The starting design was an antibody Fv whose loops lay across a largely helical patch of its target, a putative YlxM/p13-like helix-turn-helix protein from Selenomonas. All structures and binding effects described here were predicted by a model, not measured in experiments.

Target sequence: MNQKSKDARSQLKRATRREFERLVYEAMLTPMQEHIIRLHIVKDVSVPIIAMRMALSETTVRNNLAAIYDKVAKI

Starting design: VH: EVQLVESGGGLVQPGGSLRLSCAASGFSSDDPVSHWVRQAPGQGLEWVAYIDTDNGFTSYADSVKGRFTISADTSKNTAYLQMNSLRAEDTAVYYCARIEYTNDPKDPRSGLAYWGQGTLVTVSS VL: DIQMTQSPSSLSASVGDRVTITCRASQSTDSRLAWYQQKPGKAPKLLIYSDSNLQSGVPSRFSGSRSGTDFTLTISSLQPEDFATYYCQQQGSYPPSLTFGQGTKVEIK

Here is the predicted structure of the unmutated complex.
Amino acid sequence: MNQKSKDARSQLKRATRREFERLVYEAMLTPMQEHIIRLHIVKDVSVPIIAMRMALSETTVRNNLAAIYDKVAKI
Amino acid sequence: EVQLVESGGGLVQPGGSLRLSCAASGFSSDDPVSHWVRQAPGQGLEWVAYIDTDNGFTSYADSVKGRFTISADTSKNTAYLQMNSLRAEDTAVYYCARIEYTNDPKDPRSGLAYWGQGTLVTVSS
Amino acid sequence: DIQMTQSPSSLSASVGDRVTITCRASQSTDSRLAWYQQKPGKAPKLLIYSDSNLQSGVPSRFSGSRSGTDFTLTISSLQPEDFATYYCQQQGSYPPSLTFGQGTKVEIK
């Protein structure tokens, strides 16, 4: 994971509830991406478990996390 | 001890409504996923609906979309199935079921490990 | 959507027989197929999850395997308590859904 994505992930993890909701809103995530990031960041669910719960492949989950972090980094 | 108990079944006329409940006990507070599965008399299993209470995400079988609503009250550890515009083909035993929760990335549990006893819904003129 | 075709619909067998039941998925899937046992008047019981993992408390005579889109439940030596109906179940594509096979009734020969 590159430094911009690590910074975005850290920003999301450190966010207050209000700041997290602002970041998610401003990043213009798809509905699927919102579900993924809430499970991963807010609920601390691992990628394989997210994939199972959302009926996605692990590759799809990882690719969407990368896309989420790229979107957050551009705010 | 993990336990699921369905209630709210009964006899109803076509076009009527029923609300089923699934009370859970013995689960971790971190087990957010509930399913409803039904079985018509003498028939196989049919998935009906799913809720993930961590984010409120819901999903429905095509046969019930627009008529059934799944919901949950996490403070009561209870899931619900509101069934409207009932039809004769909705006659079935309705089970609630849950996965075994784990956050072990090497062992995602995908099967419905826990089931209630079922509640009978009969839709008949 | 993924469809599951389960075969046979019924079979007759004797205690001690090796029994195999097959499910075929209409398209390639992740490793999330489950097998259930159901006795009359009872809820289903999970036997196998994730194609081949034995659920806790299930006897080791039960096993699951996968070859492509074909999934097999095997009972290596049938016991009197194994006469029941068996279902496979696969997870559909996002958004989440489940699909059950039609069932296989295992009867006393």
């Amino acid at each position: 994971m590159n430094q911009k994505s690590k910074d975005a992930r850290s920003q999301l993890k450190r966010a207050t509830r209000r700041e997290f909701e602002r970041l998610v809103y401003e990043a213009m995530l798809t509905p699927m991406q919102e579900h993924i990031i809430r499970l991963h960041i807010v609920k601390d669910v691992s990628v394989p478990i997210i994939a199972m719960r959302m009926a996605l492949s692990e590759t799809t989950v990882r690719n969407n996390l990368a896309a989420i972090y790229d979107k957050v980094a551009k705010i | 001890e993990v336990q699921l108990v369905e209630s709210g079944g009964g006899l109803v006329q076509p076009g009527g409504s029923l609300r089923l409940s699934c009370a859970a006990s013995g689960f971790s507070s971190d087990d957010p996923v509930s399913h409803w599965v039904r079985q018509a008399p003498g028939q196989g299993l049919e998935w009906v609906a799913y809720i993930d209470t961590d984010n409120g995400f819901t999903s429905y079988a095509d046969s019930v979309k627009g008529r059934f609503t799944i919901s949950a009250d996490t403070s009561k550890n209870t899931a619900y199935l509101q069934m409207n515009s009932l039809r004769a083909e909705d006659t079935a035993v309705y089970y609630c079921a849950r996965i075994e929760y784990t956050n072990d990335p090497k062992d995602p549990r995908s099967g419905l490990a826990y089931w209630g006893q079922g509640t009978l819904v009969t839709v008949s003129s | 959507d993924i469809q599951m075709t389960q075969s046979p619909s019924s079979l007759s067998a004797s205690v001690g027989d090796r029994v195999t039941i097959t499910c075929r998925a209409s398209q390639s899937t992740d490793s999330r197929l489950a097998w259930y046992q159901q006795k009359p008047g009872k809820a289903p019981k999970l036997l196998i999850y994730s194609d081949s993992n034995l659920q806790s408390g299930v006897p080791s005579r039960f096993s699951g395997s996968r070859s492509g889109t074909d999934f097999t439940l095997t009972i290596s030596s049938l016991q009197p308590e194994d006469f029941a109906t068996y279902y496979c179940q696969q997870q559909g594509s996002y958004p989440p859904s489940l699909t059950f096979g039609q069932g296989t009734k295992v009867e006393i020969k």

Antibody residues are marked HC (heavy chain) or LC (light chain) and numbered sequentially along each chain; unmarked residues belong to the target. The heavy chain gathered around Arg53, which formed salt bridges with HC Asp52 and HC Asp54 in CDR-H2. CDR-H3 covered the hydrophobic Pro48, Ile49 and Met52, while CDR-L3 rested against Met32 and the stretch from Met54 to Leu56. Each trial began from the best design so far, called the template.

Trial 1 made HC N55Y in CDR-H2. Due to this mutation, the predicted interaction was reinforced. The asparagine had touched only His35, whereas the tyrosine also lay against Arg38, Leu39 and Lys43. Its ring probably helped by covering more of this helix face, where even the charged residues offer long nonpolar stems. Although LC Tyr94 lost a backbone hydrogen bond to Ala55, the mutant became the template.

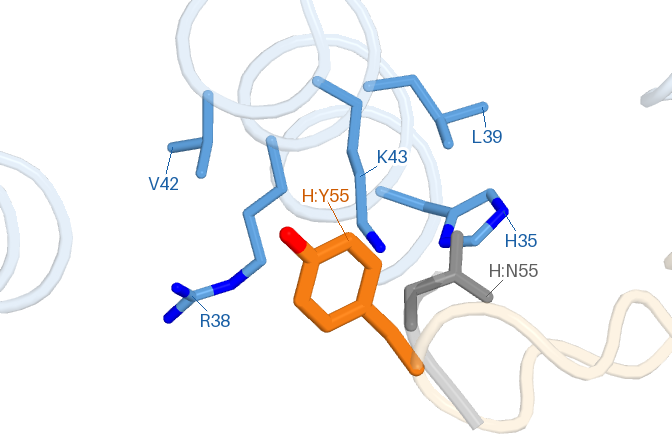
HC N55Y, with the old side chain in gray, the new one in orange, and target residues His35, Arg38, Leu39, Val42 and Lys43 in blue. Only one of the repeated predictions is pictured each time, with dashes for its possible hydrogen bonds; only those that persist from model to model count as bonds in the text.

Trial 2 combined HC Y55I with LC D30N. Honestly, the mutant looked like a wash in the model. Isoleucine kept His35 and Leu39 but gave up Arg38 and Lys43. In CDR-L1, asparagine removed a negative charge near Glu58 but lost hydrogen bonds to Glu58 and Thr59. Gains and losses may have cancelled, and neither mutation was kept.

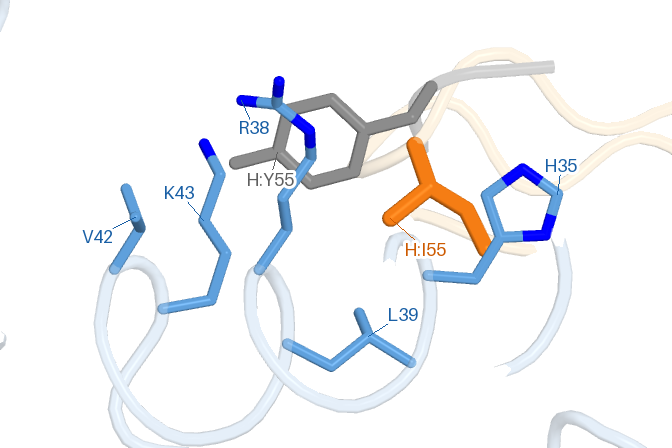
HC Y55I beside target residues His35, Arg38, Leu39 and Lys43.

For HC Y101M in trial 3, the model expected binding to hold. This CDR-H3 tyrosine had touched Ile49 and Met52 and hydrogen-bonded to Arg53, while methionine merely leaned on Arg53. The ring and hydroxyl therefore seemed dispensable. The template stayed as it was.

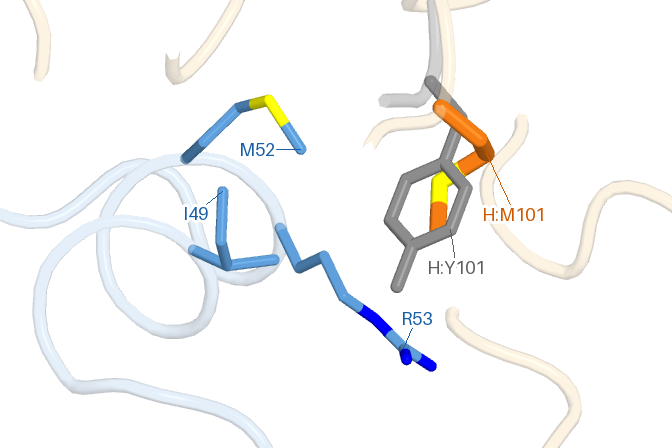
HC Y101M with target residues Ile49, Met52 and Arg53.

Due to HC D52W in trial 4, the modelled interaction was undermined. The aspartate had made a hydrogen bond to His35 and a salt bridge to Arg53. Tryptophan traded these for packing against Leu39, Arg53 and Met54, and nearby HC Asp54 lost its salt bridges too. Bulk was apparently a poor substitute for charge pairing here, and the mutation was dropped.

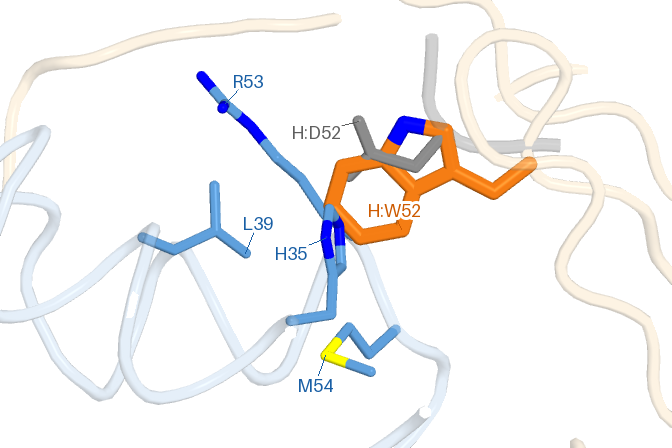
HC D52W among target residues His35, Leu39, Arg53 and Met54.

Trial 5 paired HC Y101F with HC P108L in CDR-H3, and the computed result looked like an improvement. Without its hydroxyl, HC Phe101 lost the hydrogen bond and only grazed Arg53. HC Leu108 met Pro48 and Ile49, where proline had met Pro48 and Met52. A flexible aliphatic side chain may have fitted this hydrophobic patch better, though the trial could not apportion credit. Both mutations entered the template.

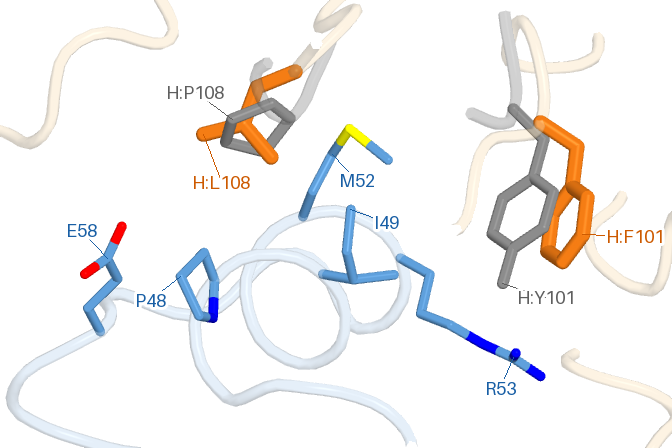
HC P108L and HC Y101F with target residues Pro48, Ile49, Met52 and Arg53.

For LC P96W in trial 6, the model expected binding to fall. The CDR-L3 proline had rested against Met32 and Leu56. Tryptophan kept both and added a hydrogen bond to the Met54 backbone, but HC Tyr50 lost its hold on Met54 and HC Pro105 left Pro48. The large ring may have displaced its neighbours, or the loop may have needed proline's rigidity. The template kept proline.

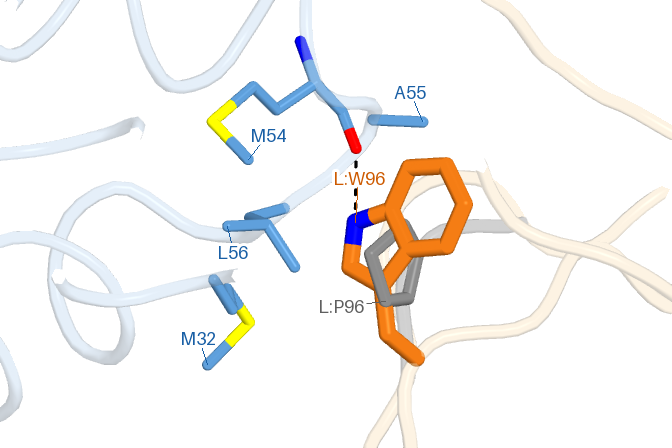
LC P96W against target residues Met32, Met54, Ala55 and Leu56.

With HC F101Y and LC Y94D in trial 7, the predicted interaction was essentially undisturbed. The restored HC Tyr101 regained Ile49, Met52 and its hydrogen bond to Arg53, while LC Asp94 only brushed Met32, where the tyrosine had packed. Either the effects offset each other or neither position mattered much. The template was unchanged.

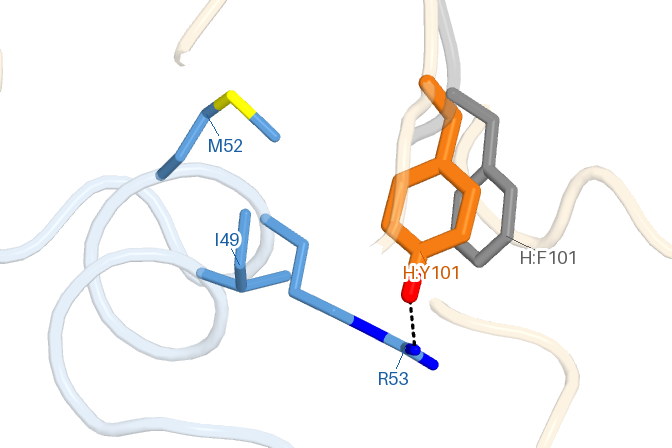
HC F101Y near target residues Ile49, Met52 and Arg53.

Trial 8 brought HC F57N and HC L108F. Honestly, this mutant looked like a large step backward in the prediction. HC Phe57 had spanned Pro31, Met32, His35 and Met54, a mostly nonpolar surface that the small, polar asparagine hardly reached. HC Phe108 kept Ile49 but lost Pro48. Lost hydrophobic contact at either site could explain the decline, and the pair was discarded.

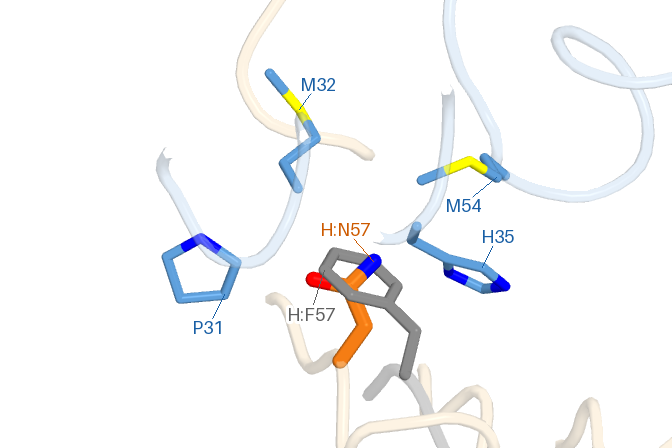
HC F57N facing target residues Pro31, Met32, His35 and Met54.

For HC D52Y with LC P96E in trial 9, the model expected binding to fall steeply. Tyrosine touched more of the target and hydrogen-bonded to Arg53, but could not replace the aspartate's salt bridge. LC Glu96 lost Met32 and put a charge beside the nonpolar Leu56. Both positions had resisted a single substitution earlier, so both plausibly contributed. Neither mutation was retained.

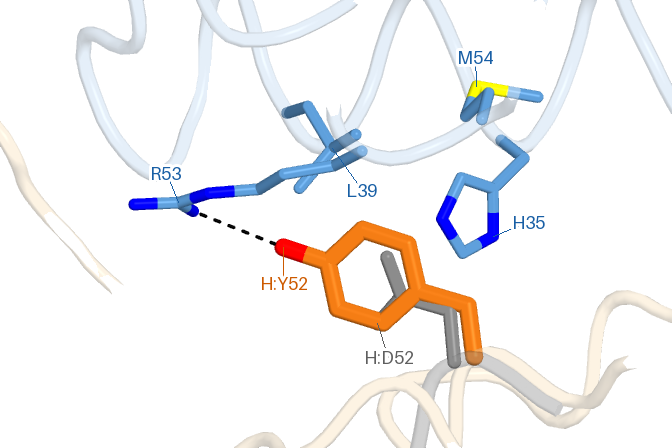
HC D52Y with target residues His35, Leu39, Arg53 and Met54.

Trial 10 restored starting residues through HC Y55N and HC L108P. Due to this pair, the computed interaction was severely undermined. HC Asn55 hydrogen-bonded to His35 but no longer reached Arg38, Leu39 or Lys43, mirroring the first trial. HC Pro108 still touched Pro48 and Ile49 and added Met52, so its contacts revealed no obvious penalty. The template kept tyrosine and leucine.

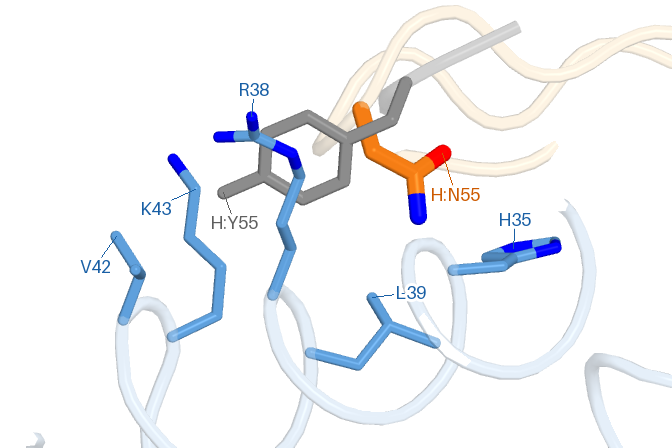
HC Y55N alongside target residues His35, Arg38, Leu39 and Lys43.

In trial 11, the mutant carrying HC D54K and HC S110T looked like a step backward to the model. Lysine removed a salt bridge to Arg53 and placed a positive charge near Lys43. HC Thr110 sat more fully against Met52 than serine had. Charge reversal beside a basic patch seemed the likelier cause, although it was not tested alone. Both mutations were set aside.

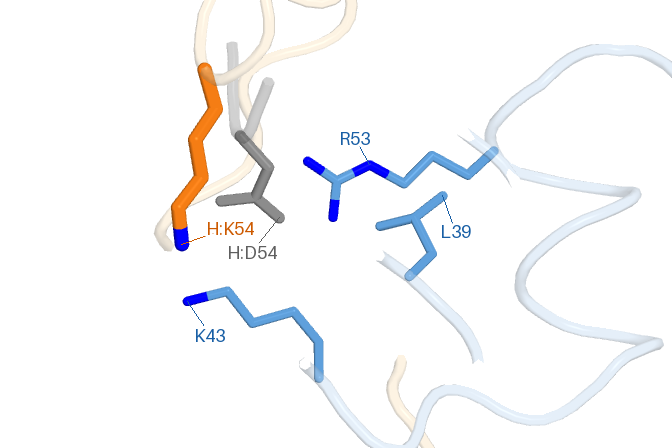
HC D54K near target residues Leu39, Lys43 and Arg53.

For HC D54E with LC P96F in trial 12, binding was expected to fall. Glutamate preserved the salt bridge to Arg53 and added one to Lys43. LC Phe96 exchanged Met32 for Met54 and Ala55, while neighbouring LC Gln91 and LC Ser93 lost hydrogen bonds to Leu56 and Thr60, respectively. This again suggested that replacing the proline unsettled its surroundings, though a cost from the longer acid remained possible. The template stood.

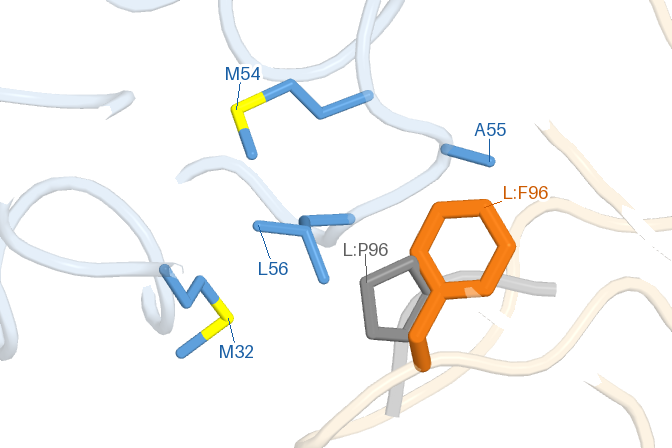
LC P96F beside target residues Met32, Met54, Ala55 and Leu56.

Due to HC L108F and LC Y94L in trial 13, the predicted interaction was weakened. Each new side chain kept its predecessor's partners, with HC Phe108 adding Met52 and LC Leu94 adding Thr60, so these contacts did not explain the result. HC Pro105 did lose Pro48, as in trial 8, hinting that the ring disturbed CDR-H3. The pair was not carried forward.

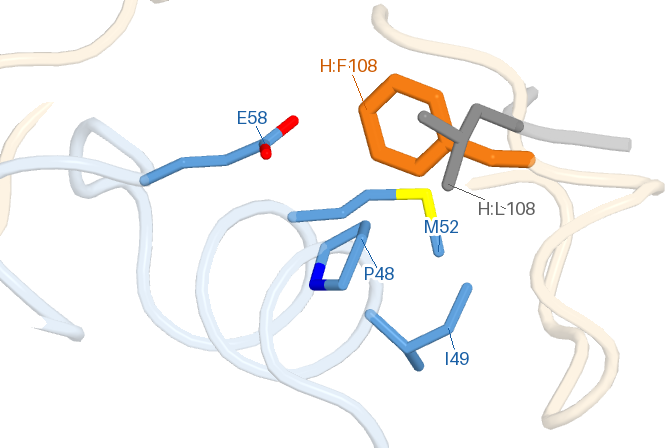
HC L108F with target residues Pro48, Ile49 and Met52.

Trial 14 made LC R32Y in CDR-L1. Honestly, the modelled mutant looked like a wash. Arginine had formed a salt bridge with Glu58 and a hydrogen bond to the Pro48 backbone, whereas tyrosine only skimmed Glu58. A new hydrogen bond from LC Asp30 to Thr59 may have compensated, or that salt bridge may have been worth little. Arginine stayed in the template.

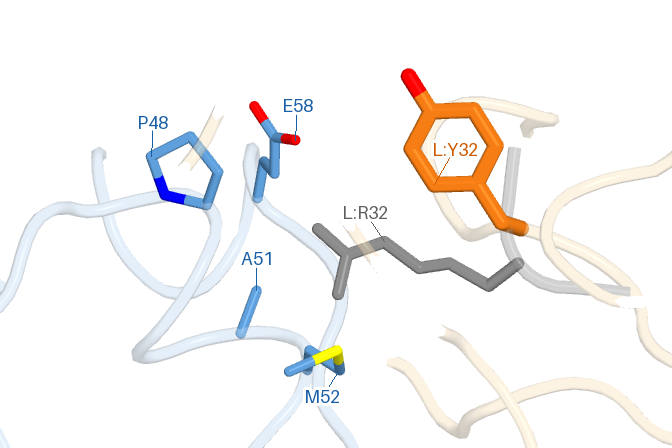
LC R32Y near target residues Pro48, Ala51, Met52 and Glu58.

For LC Q91H with LC P95R in trial 15, the model expected binding to rise. Histidine kept glutamine's hydrogen bond to the Leu56 backbone, lost the one to Ala51, and nestled against Met52, Ala55 and Leu56. LC Arg95, like the proline before it, made little direct contact. LC Gly92 gained a backbone hydrogen bond with Ala55, suggesting a better-seated CDR-L3, which either mutation might have produced. Both joined the template.

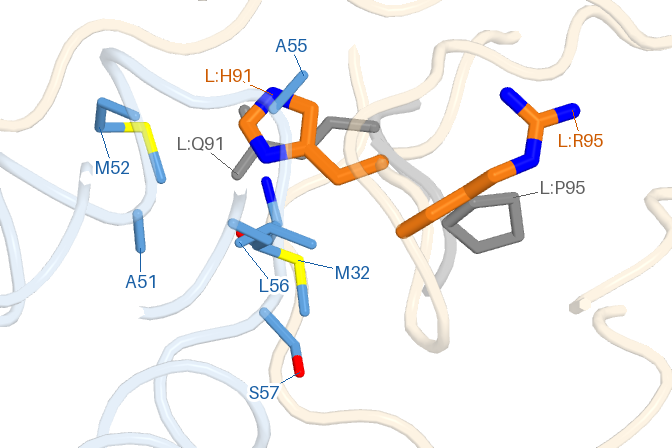
LC Q91H and LC P95R with target residues Met32, Met52, Ala55 and Leu56.

With HC N103R in trial 16, the predicted interaction was left much as before. The asparagine had scarcely reached Ile49. Arginine hydrogen-bonded to the backbones of Lys43 and Asp44 but brought its positive charge close to Arg53, which perhaps cancelled the benefit. It was not adopted.

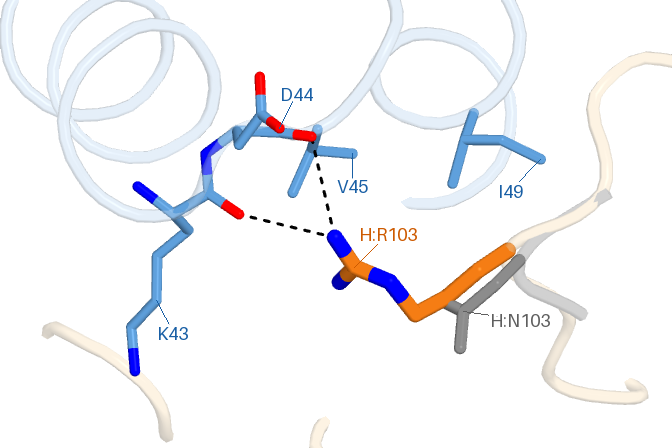
HC N103R beside target residues Lys43, Asp44, Val45 and Ile49.

The best design overall was the template from trial 15, carrying HC N55Y, HC Y101F, HC P108L, LC Q91H and LC P95R. It was predicted to bind far better than the starting design, and its interface was modelled with confidence.

Final design: VH: EVQLVESGGGLVQPGGSLRLSCAASGFSSDDPVSHWVRQAPGQGLEWVAYIDTDYGFTSYADSVKGRFTISADTSKNTAYLQMNSLRAEDTAVYYCARIEFTNDPKDLRSGLAYWGQGTLVTVSS VL: DIQMTQSPSSLSASVGDRVTITCRASQSTDSRLAWYQQKPGKAPKLLIYSDSNLQSGVPSRFSGSRSGTDFTLTISSLQPEDFATYYCQQHGSYRPSLTFGQGTKVEIK

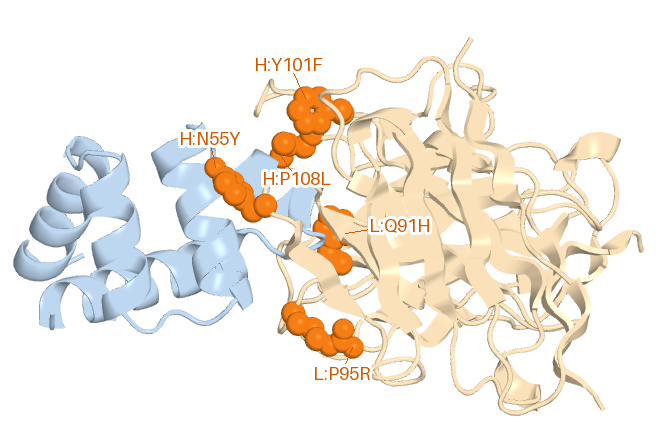
The whole final complex, with the target in pale blue, the binder in pale orange, and side chains that differ from the start as orange spheres.

Taken together, the predictions favored a CDR-H2 that combined negative charge with broad nonpolar contact. That meant aspartates at HC 52 and HC 54 facing His35, Lys43 and Arg53, tyrosine at HC 55 along the helix, and phenylalanine at HC 57 over Pro31, Met32 and Met54. Isoleucine also seemed acceptable at HC 55. Elsewhere, the favored designs had leucine at HC 108 near Pro48, and a CDR-L3 with histidine at LC 91, arginine at LC 95 and proline at LC 96, hydrogen-bonded to the target backbone from Ala55 to Ser57. Single mutations supported the preferences at HC 52, HC 55 and LC 96; the others rested on pairs and were less certain. HC 101, HC 103 and LC 32 tolerated the replacements tried.

The predictions disfavored designs with an aromatic residue at HC 52 or HC 108, a positive charge at HC 54, a small polar residue at HC 55 or HC 57, or a bulky or acidic residue at LC 96. Extra contacts did not appear to repay the loss of the salt bridges to Arg53 or a poorer fit of the surrounding loops.